Designing a minibinder against a bacterial thiolase C-terminal domain-containing protein

Target sequence: MVRDIESPKTEATIIAERLFTDAAITHDDIDVVFIYDHFTPLVLMALEEFGFCERGEGKDFVGGGRLRWPDGELPLNTSGGNLSEGYIHGMQNTIEAVRQLRGTARCQVSEAKHVFVSGGNAVPTSAMILKGEI

Starting binder, 93 residues: GPIPKTITVDDVTISIELNPETGSVSVYLNIPFLSIIFAFTGGDNLEQLIEALLEFLDEMEEFIEITEEDEEEKEKLKEVIEKLRRFLRKFLQ

Computed backbone of the complex, before any changes:
Amino acid sequence: MVRDIESPKTEATIIAERLFTDAAITHDDIDVVFIYDHFTPLVLMALEEFGFCERGEGKDFVGGGRLRWPDGELPLNTSGGNLSEGYIHGMQNTIEAVRQLRGTARCQVSEAKHVFVSGGNAVPTSAMILKGEI
Amino acid sequence: GPIPKTITVDDVTISIELNPETGSVSVYLNIPFLSIIFAFTGGDNLEQLIEALLEFLDEMEEFIEITEEDEEEKEKLKEVIEKLRRFLRKFLQ
């Protein structure tokens, strides 16, 4: 309720809206998503704030296998996430996103064309959309 | 002086867009095999934005070193990145 009328948008929401507008695509066009924290309350909050689901719907959104590879509608963190690789591997999600776009990933999503990556590096709130070129 | 909105070096385009209403920055990078739109907050301090962009270019160079197997294409992309880096550093003086 507050977010719909009187709450200011978070930085994550602002940059996601910018990204999708600039890329001229919608959330449904994202084939794979990488979020720095996986399956913690912060991941659910990130999915909501980036607009993959409505605020308060994160718990239901992650259910039903939606985020699983290979059969989920939106595979998340197909390389196993960043926590096991430490801080210096912030680029690891970006590298894995390119592998998905090139078709060379171990957990390959079929014909991935758009990948969303959060927390790339350098600043407190960041995200990117990557698109493969032919 | 202000950062140009678009810089083209050879076949590579980098575009930078500042949004003062939200304090966000978008960087558009189009290279032969990849298009990236990167967005982040912190856009009301030019020096910090330039430093973030330089770090982004460092990450891209490392990324190209790891992922690009064509040595000739790799060297071309590294040269473009270095030209962009030198251009951006002028704003830190």
């Amino acid at each position: 309720m507050v977010r719909d009328i009187e709450s200011p948008k978070t930085e994550a929401t602002i940059i996601a809206e910018r990204l999708f507008t600039d890329a001229a695509i919608t959330h449904d066009d994202i084939d794979v998503v990488f979020i720095y924290d996986h399956f913690t309350p912060l991941v659910l909050m990130a999915l909501e704030e980036f607009g993959f689901c409505e605020r308060g719907e994160g718990k239901d959104f992650v259910g039903g296998g939606r985020l699983r590879w290979p059969d989920g509608e939106l595979p998340l963190n197909t390389s196993g996430g960043n926590l096991s690789e430490g801080y210096i591997h912030g680029m690891q999600n970006t590298i894995e996103a390119v592998r998905q776009l090139r078709g060379t990933a171990r957990c390959q999503v079929s014909e991935a064309k758009h990948v969303f990556v959060s927390g790339g590096n350098a600043v407190p709130t960041s995200a990117m959309i990557l698109k493969g070129e032919i | 002086g202000p950062i140009p909105k678009t810089i083209t070096v050879d076949d590579v385009t980098i575009s930078i867009e500042l949004n003062p209403e939200t304090g966000s920055v978008s960087v558009y990078l189009n290279i032969p095999f990849l298009s990236i739109i990167f967005a982040f907050t912190g856009g009301d301090n030019l020096e910090q934005l330039i430093e973030a962009l330089l770090e982004f270019l460092d990450e891209m160079e490392e990324f190209i070193e790891i992922t690009e197997e064509d040595e000739e294409e790799k060297e071309k992309l590294k040269e473009v990145i270095e030209k962009l880096r030198r251009f951006l550093r002028k704003f830190l003086q």

The site centers on the target strand beginning at T125, which pairs with the binder's fourth strand through backbone hydrogen bonds. On one side, a target helix presents I15, R18, L19 and D22 to the binder's sheet. On the other, the binder's first helix meets target M91, I95 and V98. All structures and binding effects here are a prediction model's plausible estimates, not measurements.

Round 1 makes I36V and F40I. Binder I36 rests on target M128 and L130, and F40 on target S126. Engagement likely intensifies. V36 keeps both partners, while I40 adds target P124, as do binder Q48 and L49. Smaller nonpolar side chains may allow closer seating, though neither mutation is tested alone. This becomes the working design.

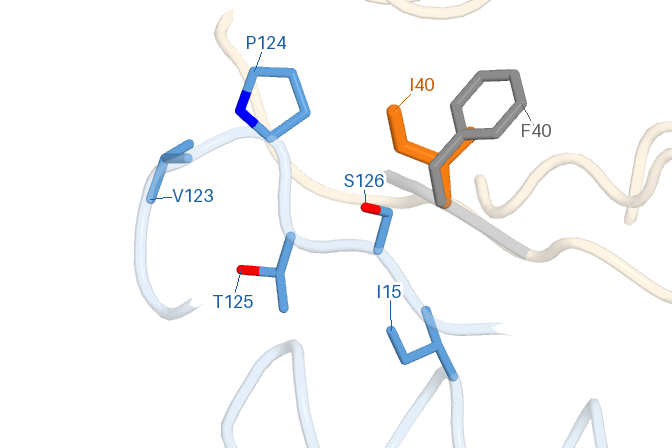
F40I beside target P124 and S126, with the old side chain gray, the new one orange and target residues blue. Throughout, dashed lines are the polar contacts of just the one model drawn; the text follows the consensus of the predictions, so the two can differ.

Round 2 tries S24A and I40T. S24 grazes target R18, and I40 lies against target P124 and S126. The predicted effect on binding is a large reduction. T40 hydrogen bonds to the backbone of target T125 but loses P124, suggesting that a polar bond cannot replace nonpolar packing here.

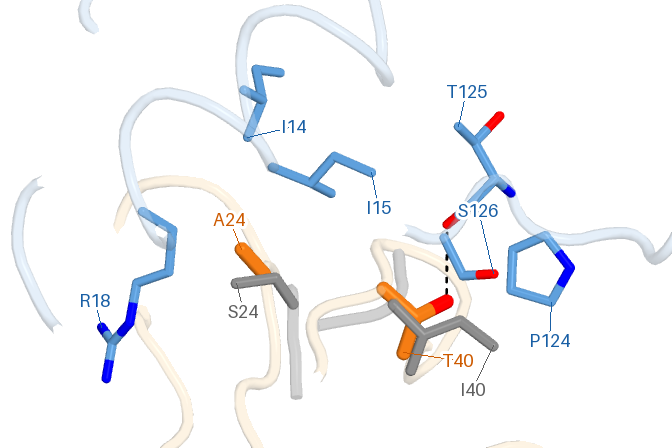
I40T and S24A near target R18, P124 and T125.

Round 3 pairs L49Q with E68D. L49 contacts target P124, while E68 just reaches target R102. The modelled interaction suffers. D68 stays marginal, Q49 has no stable contact, and binder Q48 also leaves the proline. Losing the leucine plausibly loosens this corner.

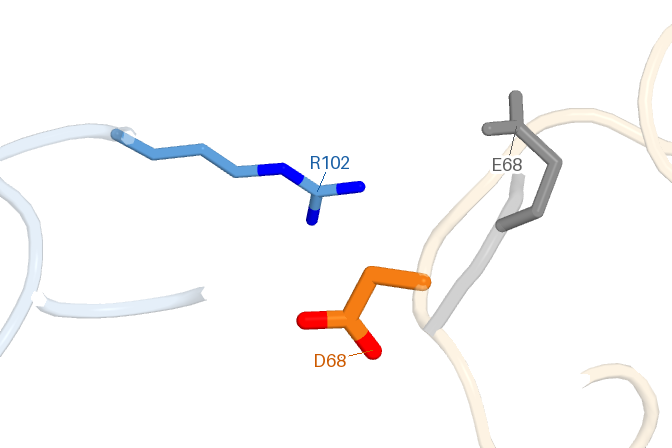
E68D beside target R102.

Round 4 makes Y28F and Q48L. Y28 hydrogen bonds to target D22, and Q48 touches target P124. Relative to the working design, the predicted interaction is neither stronger nor weaker, and the pair is not kept. F28 still leans on target D22, and L48 brushes target V123. The tyrosine hydroxyl seems dispensable in this combination.

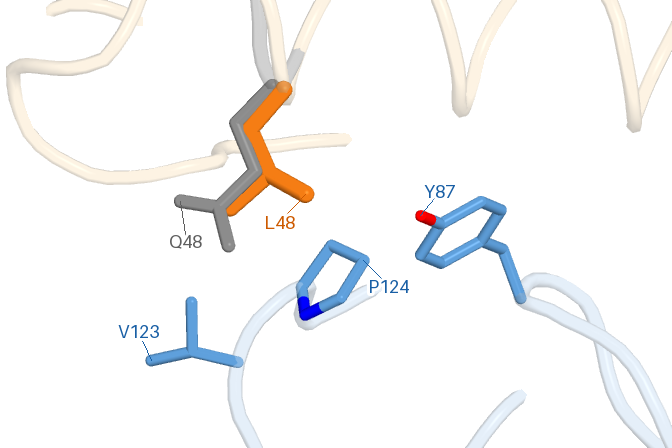
Q48L near target Y87, V123 and P124.

Round 5 introduces F38Y and E62R. F38 covers target S126 and M128, and E62 meets target M91. Computed affinity is essentially unchanged, so the working design stays. Y38 holds the same partners, while R62 only skims the methionine. Position 38 apparently has room for a hydroxyl.

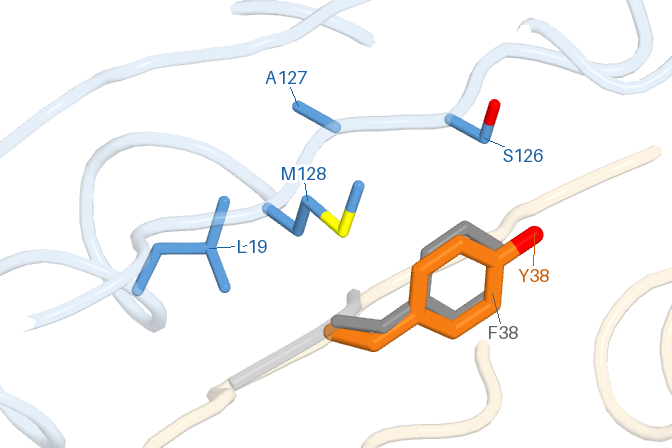
F38Y beside target S126 and M128.

Round 6 combines L34N and E59M. L34 sits against target L130, and E59 grazes target M91. The pair is worth a look because it is predicted to impair binding severely. M59 settles on target G90 and M91, and N34 makes a backbone hydrogen bond with target K131 but gives up L130. The lost contact between leucines probably outweighs the gains.

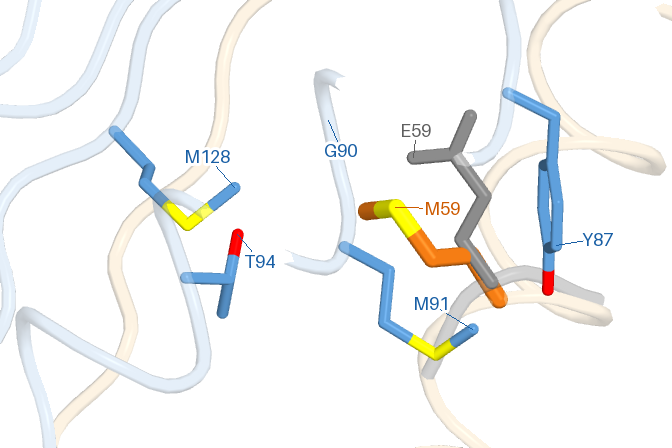
E59M near target G90, M91 and T94.

Round 7 tests F33Y and G42V. F33 lies along target R102, and G42 lightly touches target E11, V123 and P124. Engagement likely fades. Y33 has no lasting contact, and V42 reaches the proline as binder Q48 and L49 leave it. Either the added hydroxyl or crowding in the loop could be responsible.

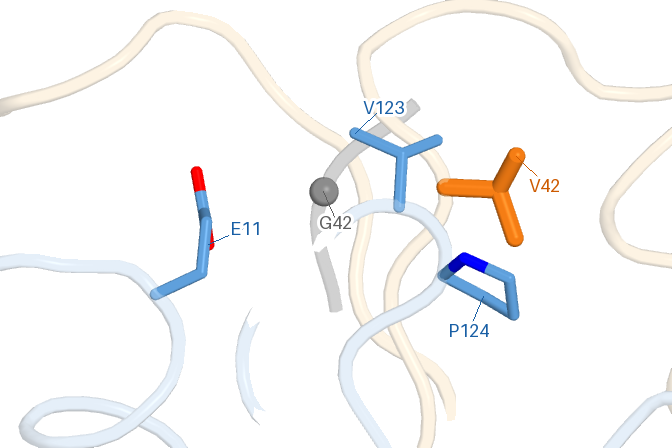
G42V near target E11, V123 and P124.

Round 8 makes Y28H and I40L. Y28 bonds to target D22, and I40 contacts target P124 and S126. The expected effect on binding is a reduction. Both replacements keep those partners. Binder L49 leaves the proline, but it also does so in the neutral rounds, so the contacts offer no clear explanation.

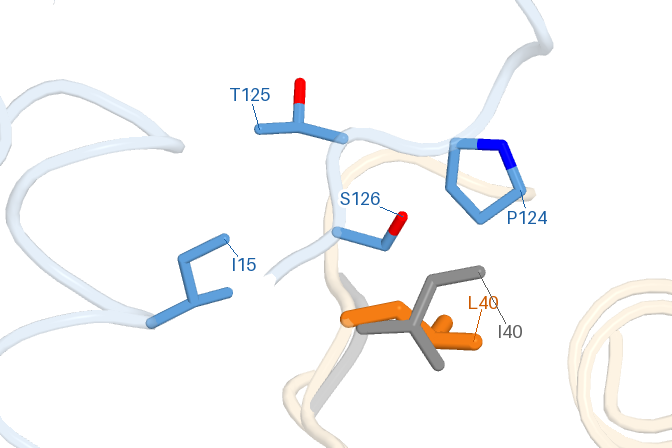
I40L beside target P124 and S126.

Round 9 pairs V36T with G43A. V36 rests on target M128 and L130, while G43 skims target V123 and P124. The modelled interaction suffers. A43 now sits on the proline, but T36 loses target L130. Threonine resembles valine in shape, so its hydroxyl may be the problem on this nonpolar patch.

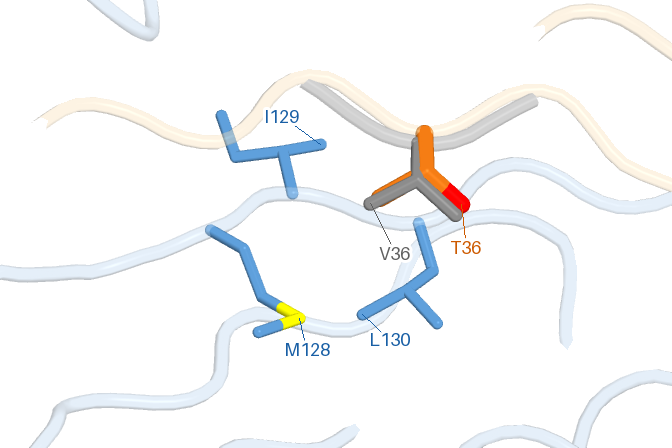
V36T beside target M128, I129 and L130.

Round 10 tries L34F and E62K. L34 contacts target L130, and E62 target M91. Relative to the working design, the predicted interaction is weaker. K62 retains the methionine, whereas F34 leaves the leucine and only brushes target I134. The ring probably fits this spot poorly despite being hydrophobic.

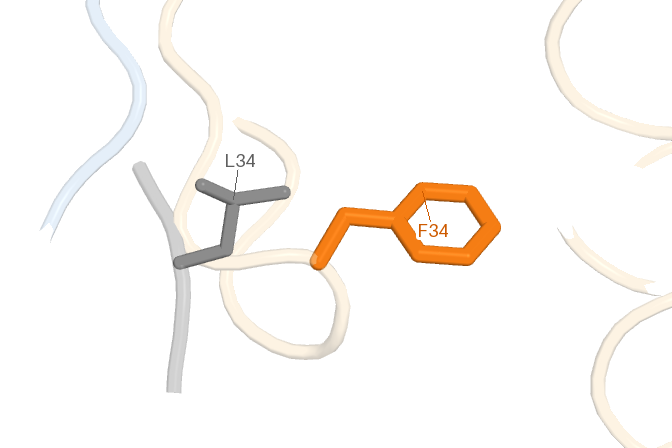
L34F, with the old binder laid onto the new pose and no target residue close enough to draw.

Round 11 introduces N19P and T67L. N19 leans on target R18, and T67 has a backbone hydrogen bond with target R102. Computed affinity turns out lower. L67 keeps that bond and adds target V98, but P19 loses the arginine, and binder Q48 and L49 leave target P124. Proline lacks a backbone NH and may distort the binder's second strand.

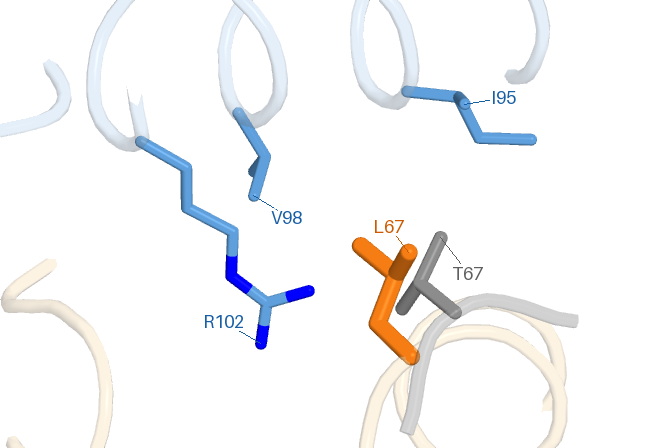
T67L near target I95, V98 and R102.

Round 12 makes N19D and G43E. N19 touches target R18, and G43 grazes target V123 and P124. The pair is notable for a predicted loss of binding. D19 forms a salt bridge with the arginine, while E43 scarcely reaches the proline. A charge beside that nonpolar loop may cost more than the bridge returns.

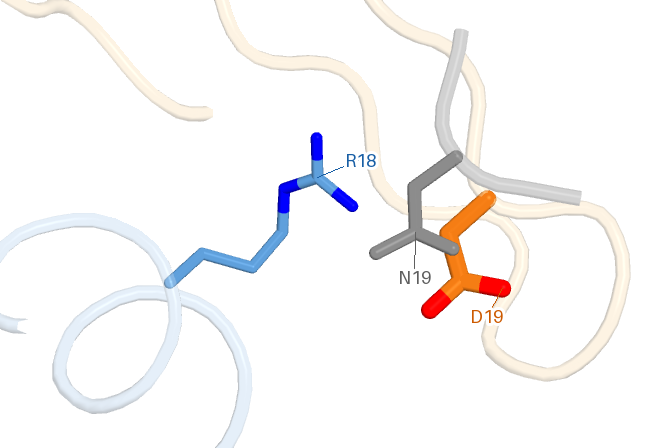
N19D beside target R18.

Round 13 combines F33I and L34N, at residues that rest on target R102 and L130 respectively. Engagement likely fades sharply. Both contacts disappear, and the backbone bond to target K131 passes from binder S35 to N34. Two large setbacks now share L34N, which implicates the loss of leucine without isolating it.

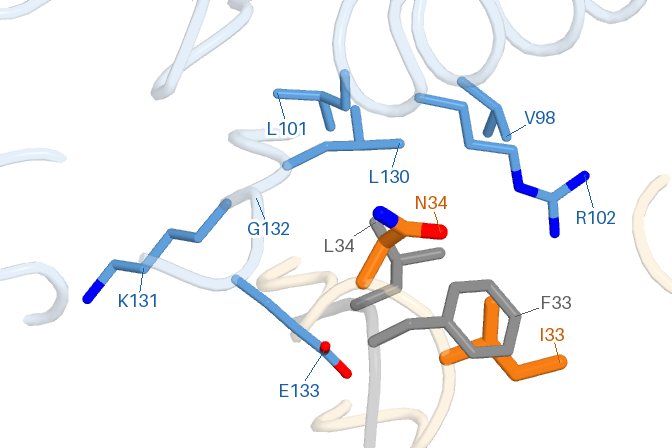
L34N and F33I near target R102, L130 and K131.

Round 14 tests P32D and I40S. P32 just reaches target E133, and I40 covers target P124 and S126. The predicted effect on binding is a large reduction. D32 remains peripheral, while S40 trades the proline for a bond to the backbone of target T125. The echo of I40T suggests that position 40 needs nonpolar bulk.

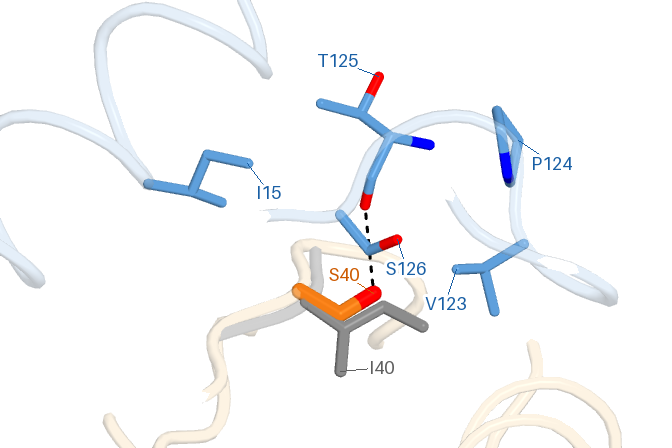
I40S beside target P124, T125 and S126.

Round 15 makes S26D and L49F. S26 hydrogen bonds to target D22, and L49 touches target P124. The modelled interaction suffers badly, although D26 forms a salt bridge with target R18 and F49 keeps the proline. An acid close to target D22 may be repelled, or the larger ring may crowd its neighbors.

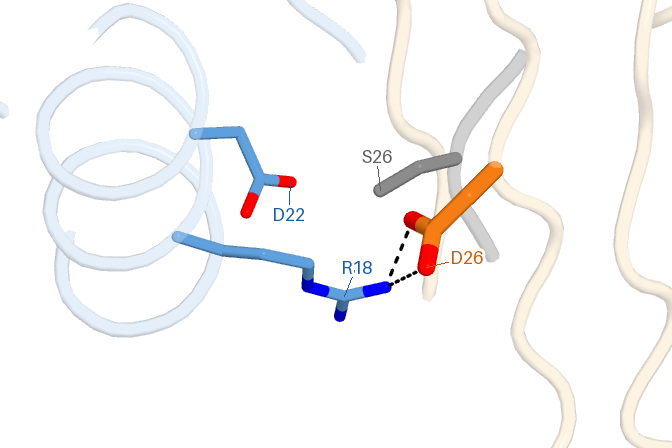
S26D near target R18 and D22.

Round 16 tries A52R and E62F. A52 grazes target P124, and E62 contacts target M91. Relative to the working design, the predicted interaction is far weaker. R52 reaches target V123 and F62 adds target I95, but the binder shifts. Its A39 loses a backbone bond to target A127, and its I40 leaves the proline. Extra bulk on the helix may pry the paired strands apart.

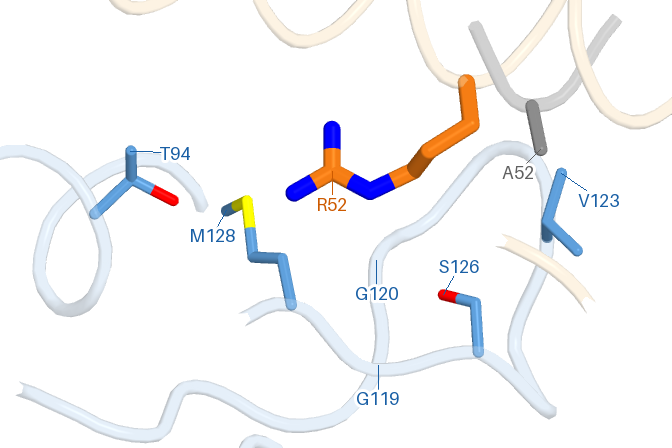
A52R near target V123, S126 and M128, with the old binder laid onto the new pose.

Round 17 pairs G43A with D44N. G43 skims target V123 and P124, and D44 has no stable contact. Computed affinity turns out higher, and both mutations are kept. A43 rests on the proline, N44 brushes the valine, and binder Q48 gains contact with that valine too. A small methyl group and one less charge plausibly suit this nonpolar loop. Neither mutation earns sole credit, but the result points further toward V36T as the liability in round 9.

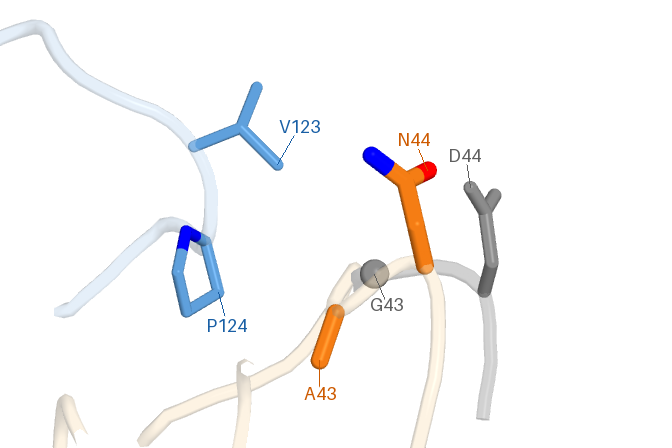
G43A and D44N beside target V123 and P124.

The best design carries I36V, F40I, G43A and D44N. It is predicted to bind far better than the start, and its interface is modelled with confidence.

Final sequence: GPIPKTITVDDVTISIELNPETGSVSVYLNIPFLSVIFAITGANNLEQLIEALLEFLDEMEEFIEITEEDEEEKEKLKEVIEKLRRFLRKFLQ

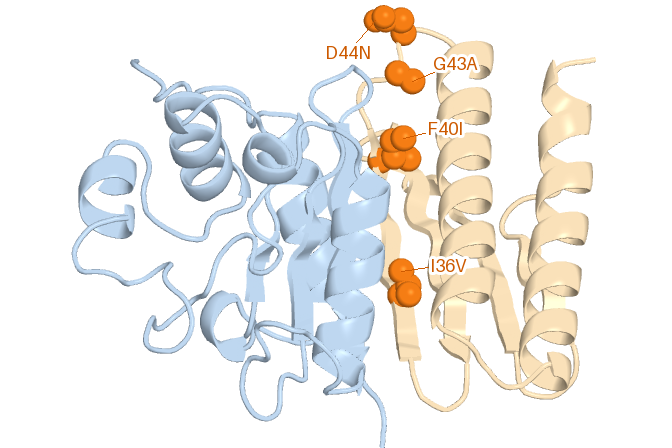
The final complex, with the target pale blue, the binder pale orange and side chains that differ from the start as orange spheres.

The predictions favor an intact pairing between the binder's fourth strand and the target strand, lined with nonpolar side chains of the proper shape. That means leucine at binder position 34 and valine at 36 against target L130, an aromatic ring at 38 over target M128, and isoleucine at 40 against target P124. Binder I37 and A39, never varied, cover target L19, and binder F33 rests on target R102. Near target V123 and P124, the favored binder loop pairs a small alanine at 43 with a neutral asparagine at 44.

Because mutations come in pairs, the cautions are inferences. The predictions disfavor polar residues at binder positions 34, 36 and 40, a ring at 34, proline at 19, and added bulk at 52 and 62 together. Neither variant that adds a salt bridge to target R18 comes out ahead, so the computed results favor protecting strand pairing and close nonpolar packing over adding charge.